Editing an antibody against a helical face of a TolC family protein

A lone tryptophan lies at one end of this site, among leucines and other nonpolar side chains, with charged residues further along the helices. The target is a TolC family protein from a Rhodospirillaceae bacterium, possibly a single domain of it, and the binder is an antibody Fv. All structures and effects on binding are computed rather than measured, and may be mistaken.

Target sequence: MKLSWQSLLTARNRLDLLENAVNIATEVFISRKKLREAGKETVINVLDAENEVSNAQINYTAASYDERLSIYQLLLSMGRLNPAFLNLS

Starting antibody: VH: EVQLVESGGGLVKPGGSLRLSCAASGYSSLFRPMHWVRQAPGKGLEWIGYIIPFLGETHYNEKFKTRFTISVDKAKNSAYLQMNSLRAEDTAVYYCTRELRSRYYFAYWGQGTLVTVSS VL: DIQMTQSPSSLSASVGDRVTITCRASEDINEFLAWYQQKPGKVPKLLIYDADNLQTGVPSRFSGTGSGTDYTLTISSLQPEDVATYFCQQYDFLSWTFGQGTKLEIK

This is the structural model for those sequences.
Amino acid sequence: MKLSWQSLLTARNRLDLLENAVNIATEVFISRKKLREAGKETVINVLDAENEVSNAQINYTAASYDERLSIYQLLLSMGRLNPAFLNLS
Amino acid sequence: EVQLVESGGGLVKPGGSLRLSCAASGYSSLFRPMHWVRQAPGKGLEWIGYIIPFLGETHYNEKFKTRFTISVDKAKNSAYLQMNSLRAEDTAVYYCTRELRSRYYFAYWGQGTLVTVSS
Amino acid sequence: DIQMTQSPSSLSASVGDRVTITCRASEDINEFLAWYQQKPGKVPKLLIYDADNLQTGVPSRFSGTGSGTDYTLTISSLQPEDVATYFCQQYDFLSWTFGQGTKLEIK
């Protein structure tokens, strides 16, 4: 149980970092879009920023599934797995 | 800073329907669950369910699953609680809440919106 | 589902008293428990998380203890502004269950 709990804490902290990465990438993208509208940015740099948002979102989504698996692993180790958890997805 | 504002409450007759809104302002994560919780006058708190806006994923307290539906409009940064087949015991203040970053307890609460189900 | 039972349902105490409120879960909740304070006419406010961690900005007279199925909120020296209803809440990551509340009054 303590190893499962530590794994969950690690997964929770990773989600926090990846959410921040999405927020930062999104702010960069918005900023470059505004600069493009003002003629001070290239289309390629706007598209690159948009791709970085997509990549950050993909990384967060994968980590969210890893957290969900860590939760199930913890609940299994505690003997608390029930039918409601099995129907979540 | 997350701020949550509920709206759409009011008086409705038994058997009726009502849709509540929860508007988030400030930076609000699309990736964290937005929860609905209610409190009958002078009573305890009762968790209804949540939605993860980016994923569209919902989870419900089984008590409400057949009558209540949670949805989201990501463009408006808003969540909705659709309540059908309302009964007198559904009279309550309805809150939307958010968890504190990567935690599972409620740190951010709206001011609530009152729903009264009465003839 | 996990049931949360608080005790007592209400209590009166004098300023300066040590007050304890207990919460019992129907199953082992492994310290995944929060305490909330709700003053009359206000929304709930988080006091304690993960059984014994004090939320930022909460006075140090509040503390939490417990493990397994039995948890306790303690106010070491009751103050007049502590008049409120107190709720415990378990979070097993997929459901959230609240105790029925304990109403605290000053004599």

Numbering is sequential along each chain. Antibody residues are marked heavy or light, and all others belong to the target. Each step is compared with the reference, the best design up to that point.

Step 1 makes heavy S102N and R103S in CDR-H3. The serine's backbone hydrogen bonds to Arg12, which the arginine only grazes. The pair is expected to hurt. No reliable pose emerges, so neither edit can be singled out.

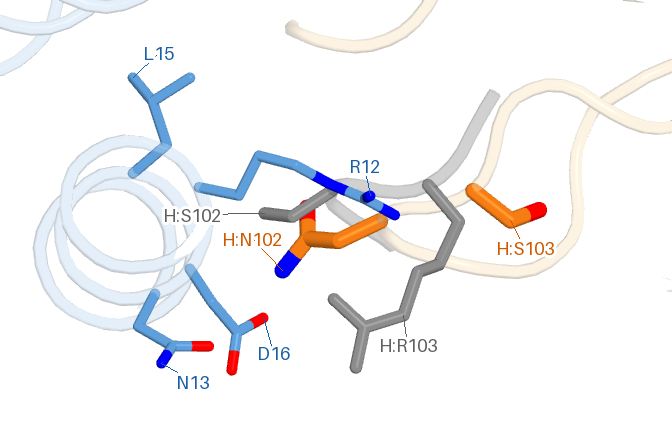
Heavy S102N and R103S near Arg12 and Asp16, with old side chains gray, new ones orange and target residues blue. The close-ups each come from a single predicted structure, whose polar contacts are dashed; the text follows the consensus of the predictions, so the two can differ.

Step 2 is light E27H, at a CDR-L1 glutamate in marginal contact with Arg80. The calculation disfavors it and cannot place the variant with confidence. A negative charge near Arg80 may matter even without close contact.

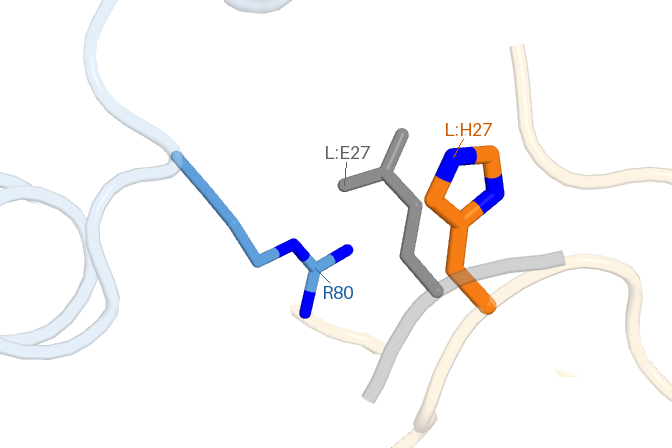
Light E27H beside Arg80.

Step 3 combines heavy S29K and R32M in CDR-H1, where the serine hydrogen bonds to Glu19 and the arginine forms a salt bridge with it. This is predicted to diminish binding. The pose is uncertain, but methionine cannot supply a salt bridge, and the added lysine apparently fails to compensate.

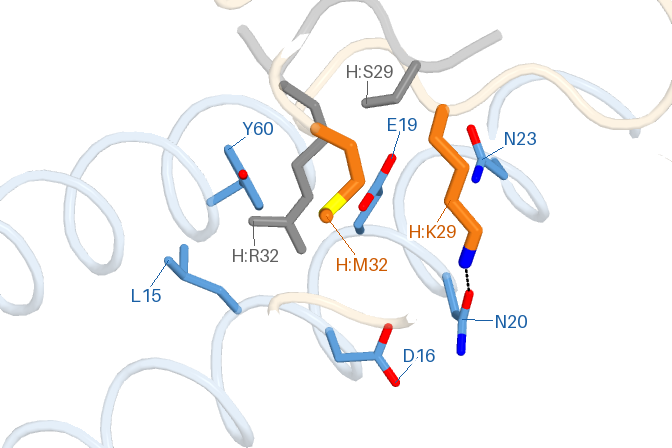
Heavy S29K and R32M around Asp16, Glu19 and Asn23.

In step 4, heavy R101Y replaces an arginine paired with Asp16, and light L94F a leucine resting on Leu75 and Phe85. The result is predicted to be damaging. With no dependable pose, lost charge and added bulk are both possible causes.

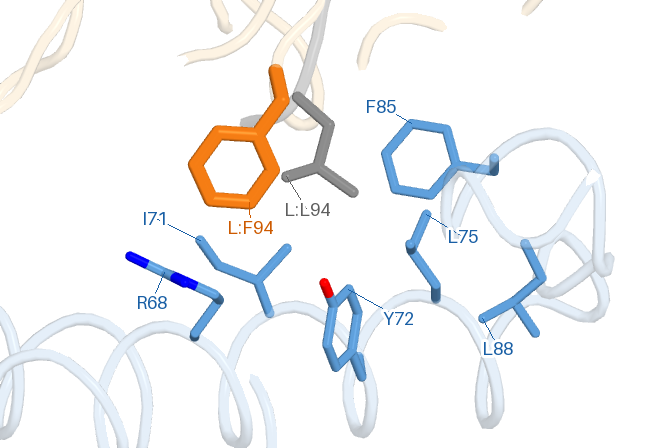
Light L94F near Ile71, Leu75 and Phe85.

Step 5, light F32V, changes a ring that lies against Trp5 and Leu74. It is expected to hurt, and leaves the placement unresolved. Valine is probably too short to cover this nonpolar surface.

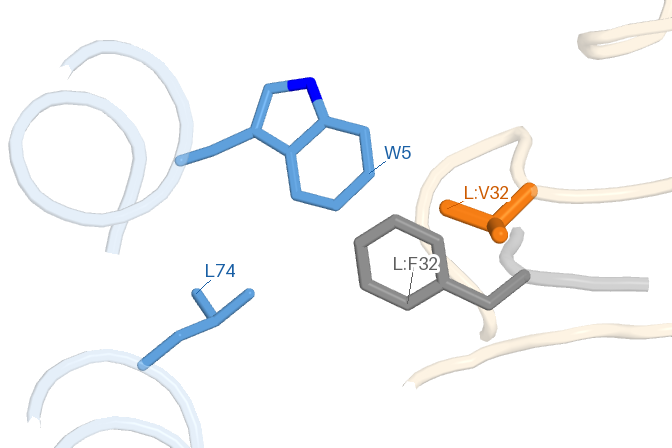
Light F32V with Trp5 and Leu74.

Step 6 brings heavy E57R and Y104K. The CDR-H2 glutamate forms a salt bridge with Arg68, while the CDR-H3 tyrosine touches Arg12 and Ile71 and hydrogen bonds to Glu67. Together they are predicted to boost binding, and both enter the reference. Heavy Arg57 hydrogen bonds to Ser64, and heavy Lys104 lies along Arg12. Heavy Tyr50 now bonds to Arg68, heavy Leu55 meets Thr61, and the heavy Ser102 backbone reaches Asp16, although light-chain contacts with Met1 and Phe85 disappear. The wider gains may outweigh the like charge placed beside Arg68.

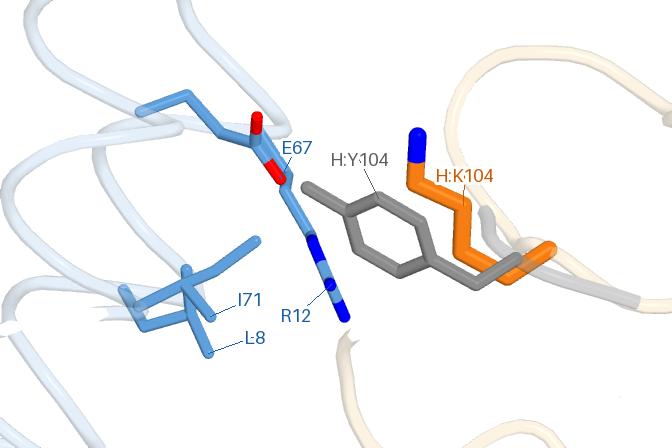
Heavy Y104K among Arg12, Glu67 and Ile71.

Step 7 pairs heavy F31N with heavy S102Y. The phenylalanine contacts Glu19, Val22 and Tyr60, and the serine touches Arg12 and hydrogen bonds to Asp16. The calculation strongly disfavors the pair and offers no trustworthy pose. Lost nonpolar surface or crowding at the serine's position could be responsible.

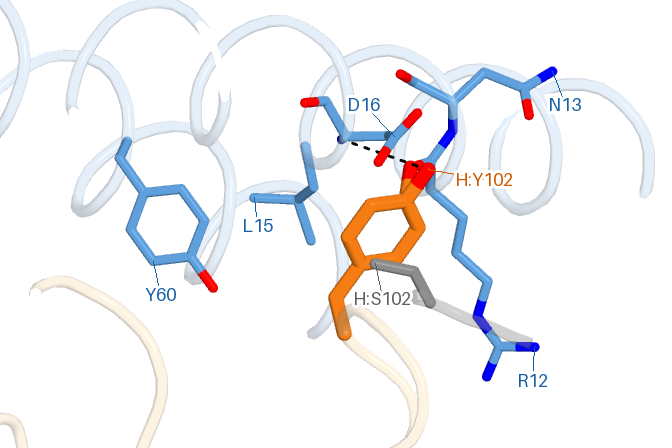
Heavy S102Y near Arg12, Asp16 and Tyr60.

Step 8 alters the same residues, and so the same contacts, with heavy F31I and S102E. It is predicted to be very damaging. The geometry is unresolved, though a glutamate beside Asp16 would plausibly be repelled.

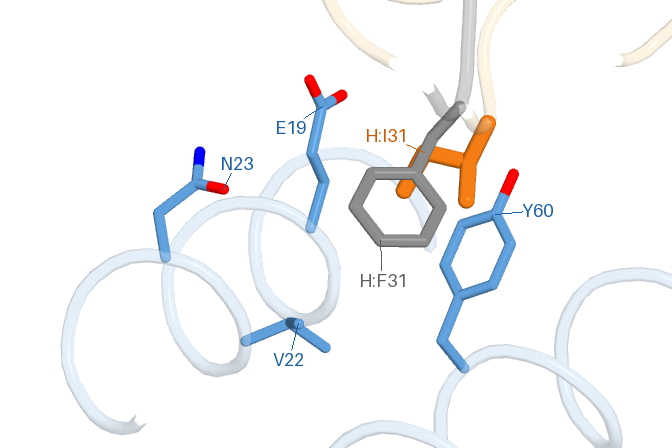
Heavy F31I, laid onto the reference pose, near Glu19, Val22 and Tyr60.

In step 9, heavy Y27K replaces a tyrosine that brushes Glu19 and Asn23, and light F32L the ring against Trp5. This is expected to hurt badly, and no convincing pose results. That fits the preference for a light-chain ring suggested by step 5, but the lysine may share the blame.

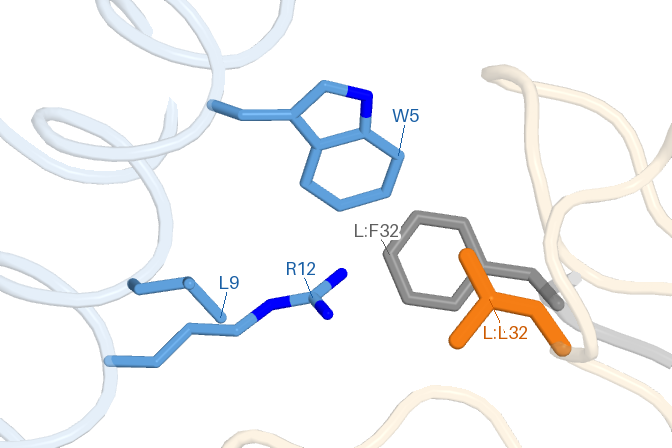
Light F32L near Trp5, Leu9 and Arg12.

Step 10 joins heavy F31L, at the ring against Val22 and Tyr60, with light F93Y in CDR-L3. Light Phe93 sits among Trp5, Leu8, Ile71, Leu74, Leu75, Met78 and Arg80. Binding is predicted to diminish sharply. The variant cannot be placed reliably; a hydroxyl may be unwelcome in this largely nonpolar pocket, though the edits are not separated.

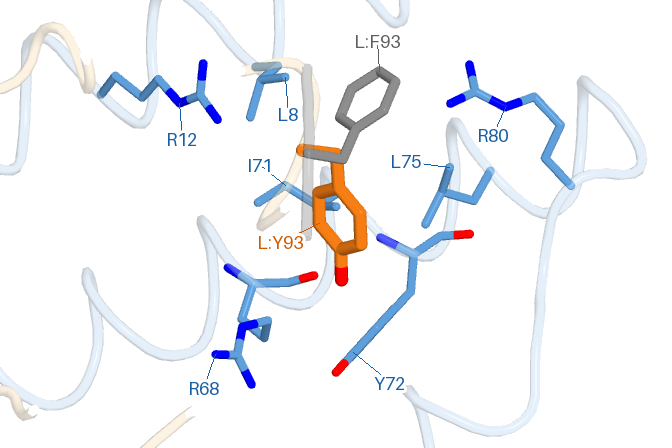
Light F93Y, laid onto the reference pose, near Leu8, Ile71 and Leu75.

Step 11 changes that pocket's occupant alone, with light F93W. It is strongly disfavored by the calculation, again without a secure pose. Both larger rings have now fared poorly, suggesting a space that phenylalanine already fills.

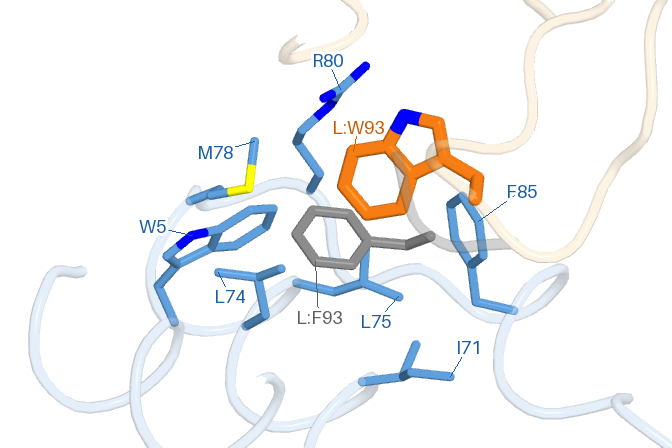
Light F93W among Trp5, Ile71, Leu74, Leu75 and Met78.

Step 12 makes heavy R32K, at the salt bridge to Glu19, and light N30Y, at an asparagine against Trp5. The pair is predicted to be tolerated, with no clear change, and is not kept. The lysine bridges Asp16 and Glu19, and the tyrosine meets Met1, Met78 and Arg80. Losses elsewhere, including the heavy Ser102 backbone bond to Asp16, may offset these gains.

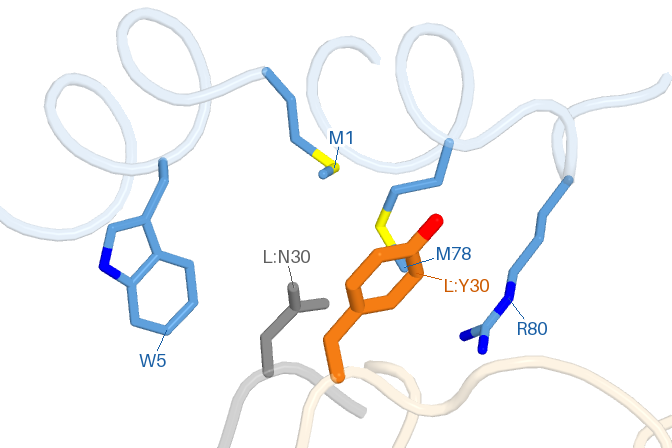
Light N30Y with Met1, Trp5, Met78 and Arg80.

Step 13 is light D92T, at a CDR-L3 aspartate that forms a salt bridge with Arg80. The edit is predicted to be advantageous and is carried forward. Threonine rests on Trp5, and its backbone hydrogen bonds to Arg12. Heavy Ser102 switches its backbone bond from Asp16 to Glu19, while heavy Ser29 lets go of Glu19. A small neutral side chain with a methyl group probably suits the tryptophan better than a carboxylate does.

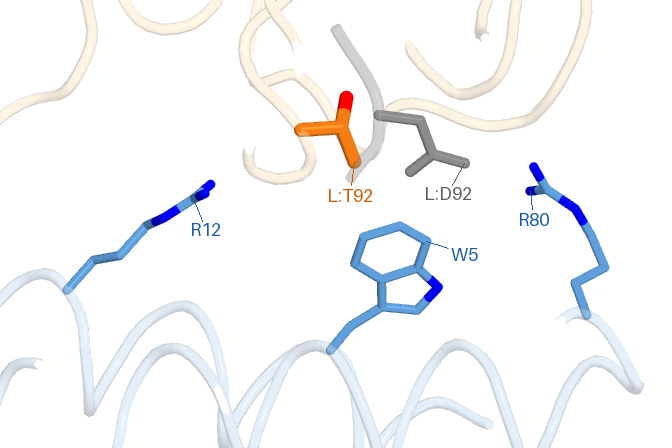
Light D92T with Trp5, Arg12 and Arg80.

Step 14 combines light D28G, at an aspartate touching Trp5, with light Y91Q, at a tyrosine whose backbone bonds to Arg12. The calculation disfavors it. Glutamine still hydrogen bonds to Arg12, but glycine scarcely reaches Trp5, and heavy Arg101 loses its salt bridge with Asp16. Those losses seem to outweigh the bonds regained by heavy Ser29 and Ser102.

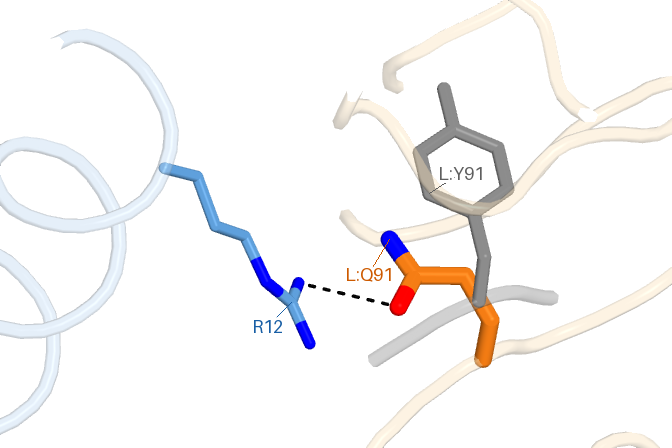
Light Y91Q beside Arg12.

Step 15 makes heavy L30N and F31I. The leucine has no steady contact, and the phenylalanine now lies against Thr26. The pair is expected to help and becomes the reference. Asparagine only skims Gln57, while isoleucine settles against Glu19, Gln57 and Tyr60, which may seat the loop better. F31I also appeared in step 8, so that setback probably reflects S102E or the different background.

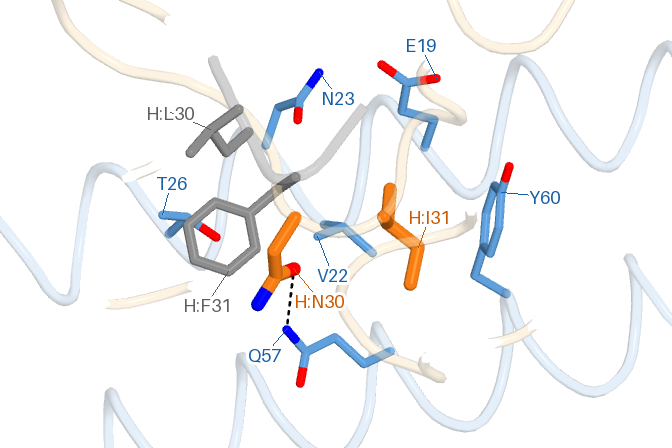
Heavy L30N and F31I near Glu19, Thr26, Gln57 and Tyr60.

Step 16, heavy K104Y, restores the starting tyrosine where lysine touches Arg12 and now forms a salt bridge with Glu67. It is predicted to diminish binding greatly. Tyrosine contacts Glu67 and Ile71, but the pose shifts: heavy Ile31 leaves Glu19, and heavy Arg57 loses Ser64 and Arg68. The lysine's charge pair likely helps hold the heavy chain in place.

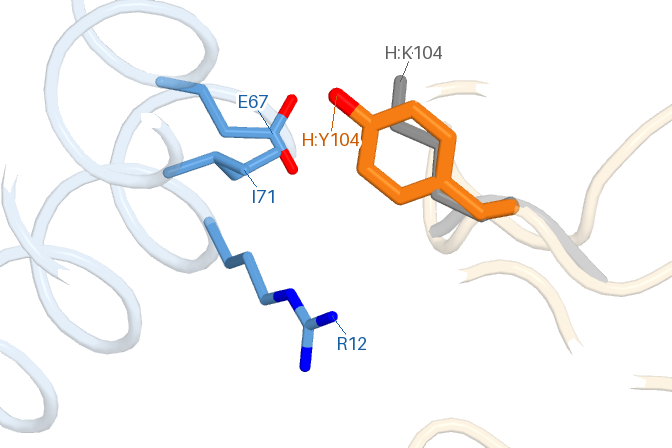
Heavy K104Y near Arg12, Glu67 and Ile71, with the reference laid onto the new pose.

The best design is that of step 15, carrying heavy L30N, F31I, E57R and Y104K with light D92T. It is predicted to bind far better than the start, although its modelled interface is only moderately certain.

Final antibody: VH: EVQLVESGGGLVKPGGSLRLSCAASGYSSNIRPMHWVRQAPGKGLEWIGYIIPFLGRTHYNEKFKTRFTISVDKAKNSAYLQMNSLRAEDTAVYYCTRELRSRKYFAYWGQGTLVTVSS VL: DIQMTQSPSSLSASVGDRVTITCRASEDINEFLAWYQQKPGKVPKLLIYDADNLQTGVPSRFSGTGSGTDYTLTISSLQPEDVATYFCQQYTFLSWTFGQGTKLEIK

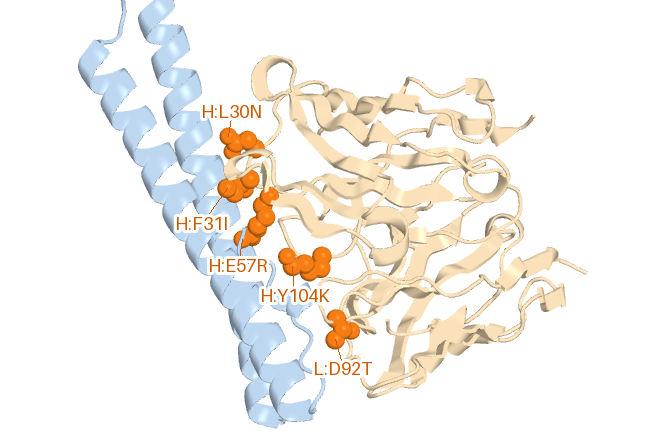
The whole final complex, with the target pale blue, the antibody pale orange and side chains that differ from the start as orange spheres.

The predictions favor a nonpolar light-chain surface around Trp5: phenylalanine at light 32, phenylalanine at light 93 against Ile71, Leu74, Leu75 and Met78, and threonine at light 92. They also favor glutamate at light 27 for Arg80. On the heavy chain, they favor positive charges facing the target's acids, with lysine at heavy 104 for Glu67, arginine or lysine at heavy 32 for Glu19, and arginines retained at heavy 101 and 103 for Asp16. Heavy Ile31 against Tyr60, heavy Arg57 bonding to Ser64 and a small, hydrogen-bonding heavy Ser102 complete the interface, though these were tested only in pairs. The changes to avoid, by these predictions, are shrinking light Phe32, enlarging light Phe93, removing the charges that pair with the target's acids or Arg80 from light 27 and the heavy chain, and probably putting larger residues at heavy 102.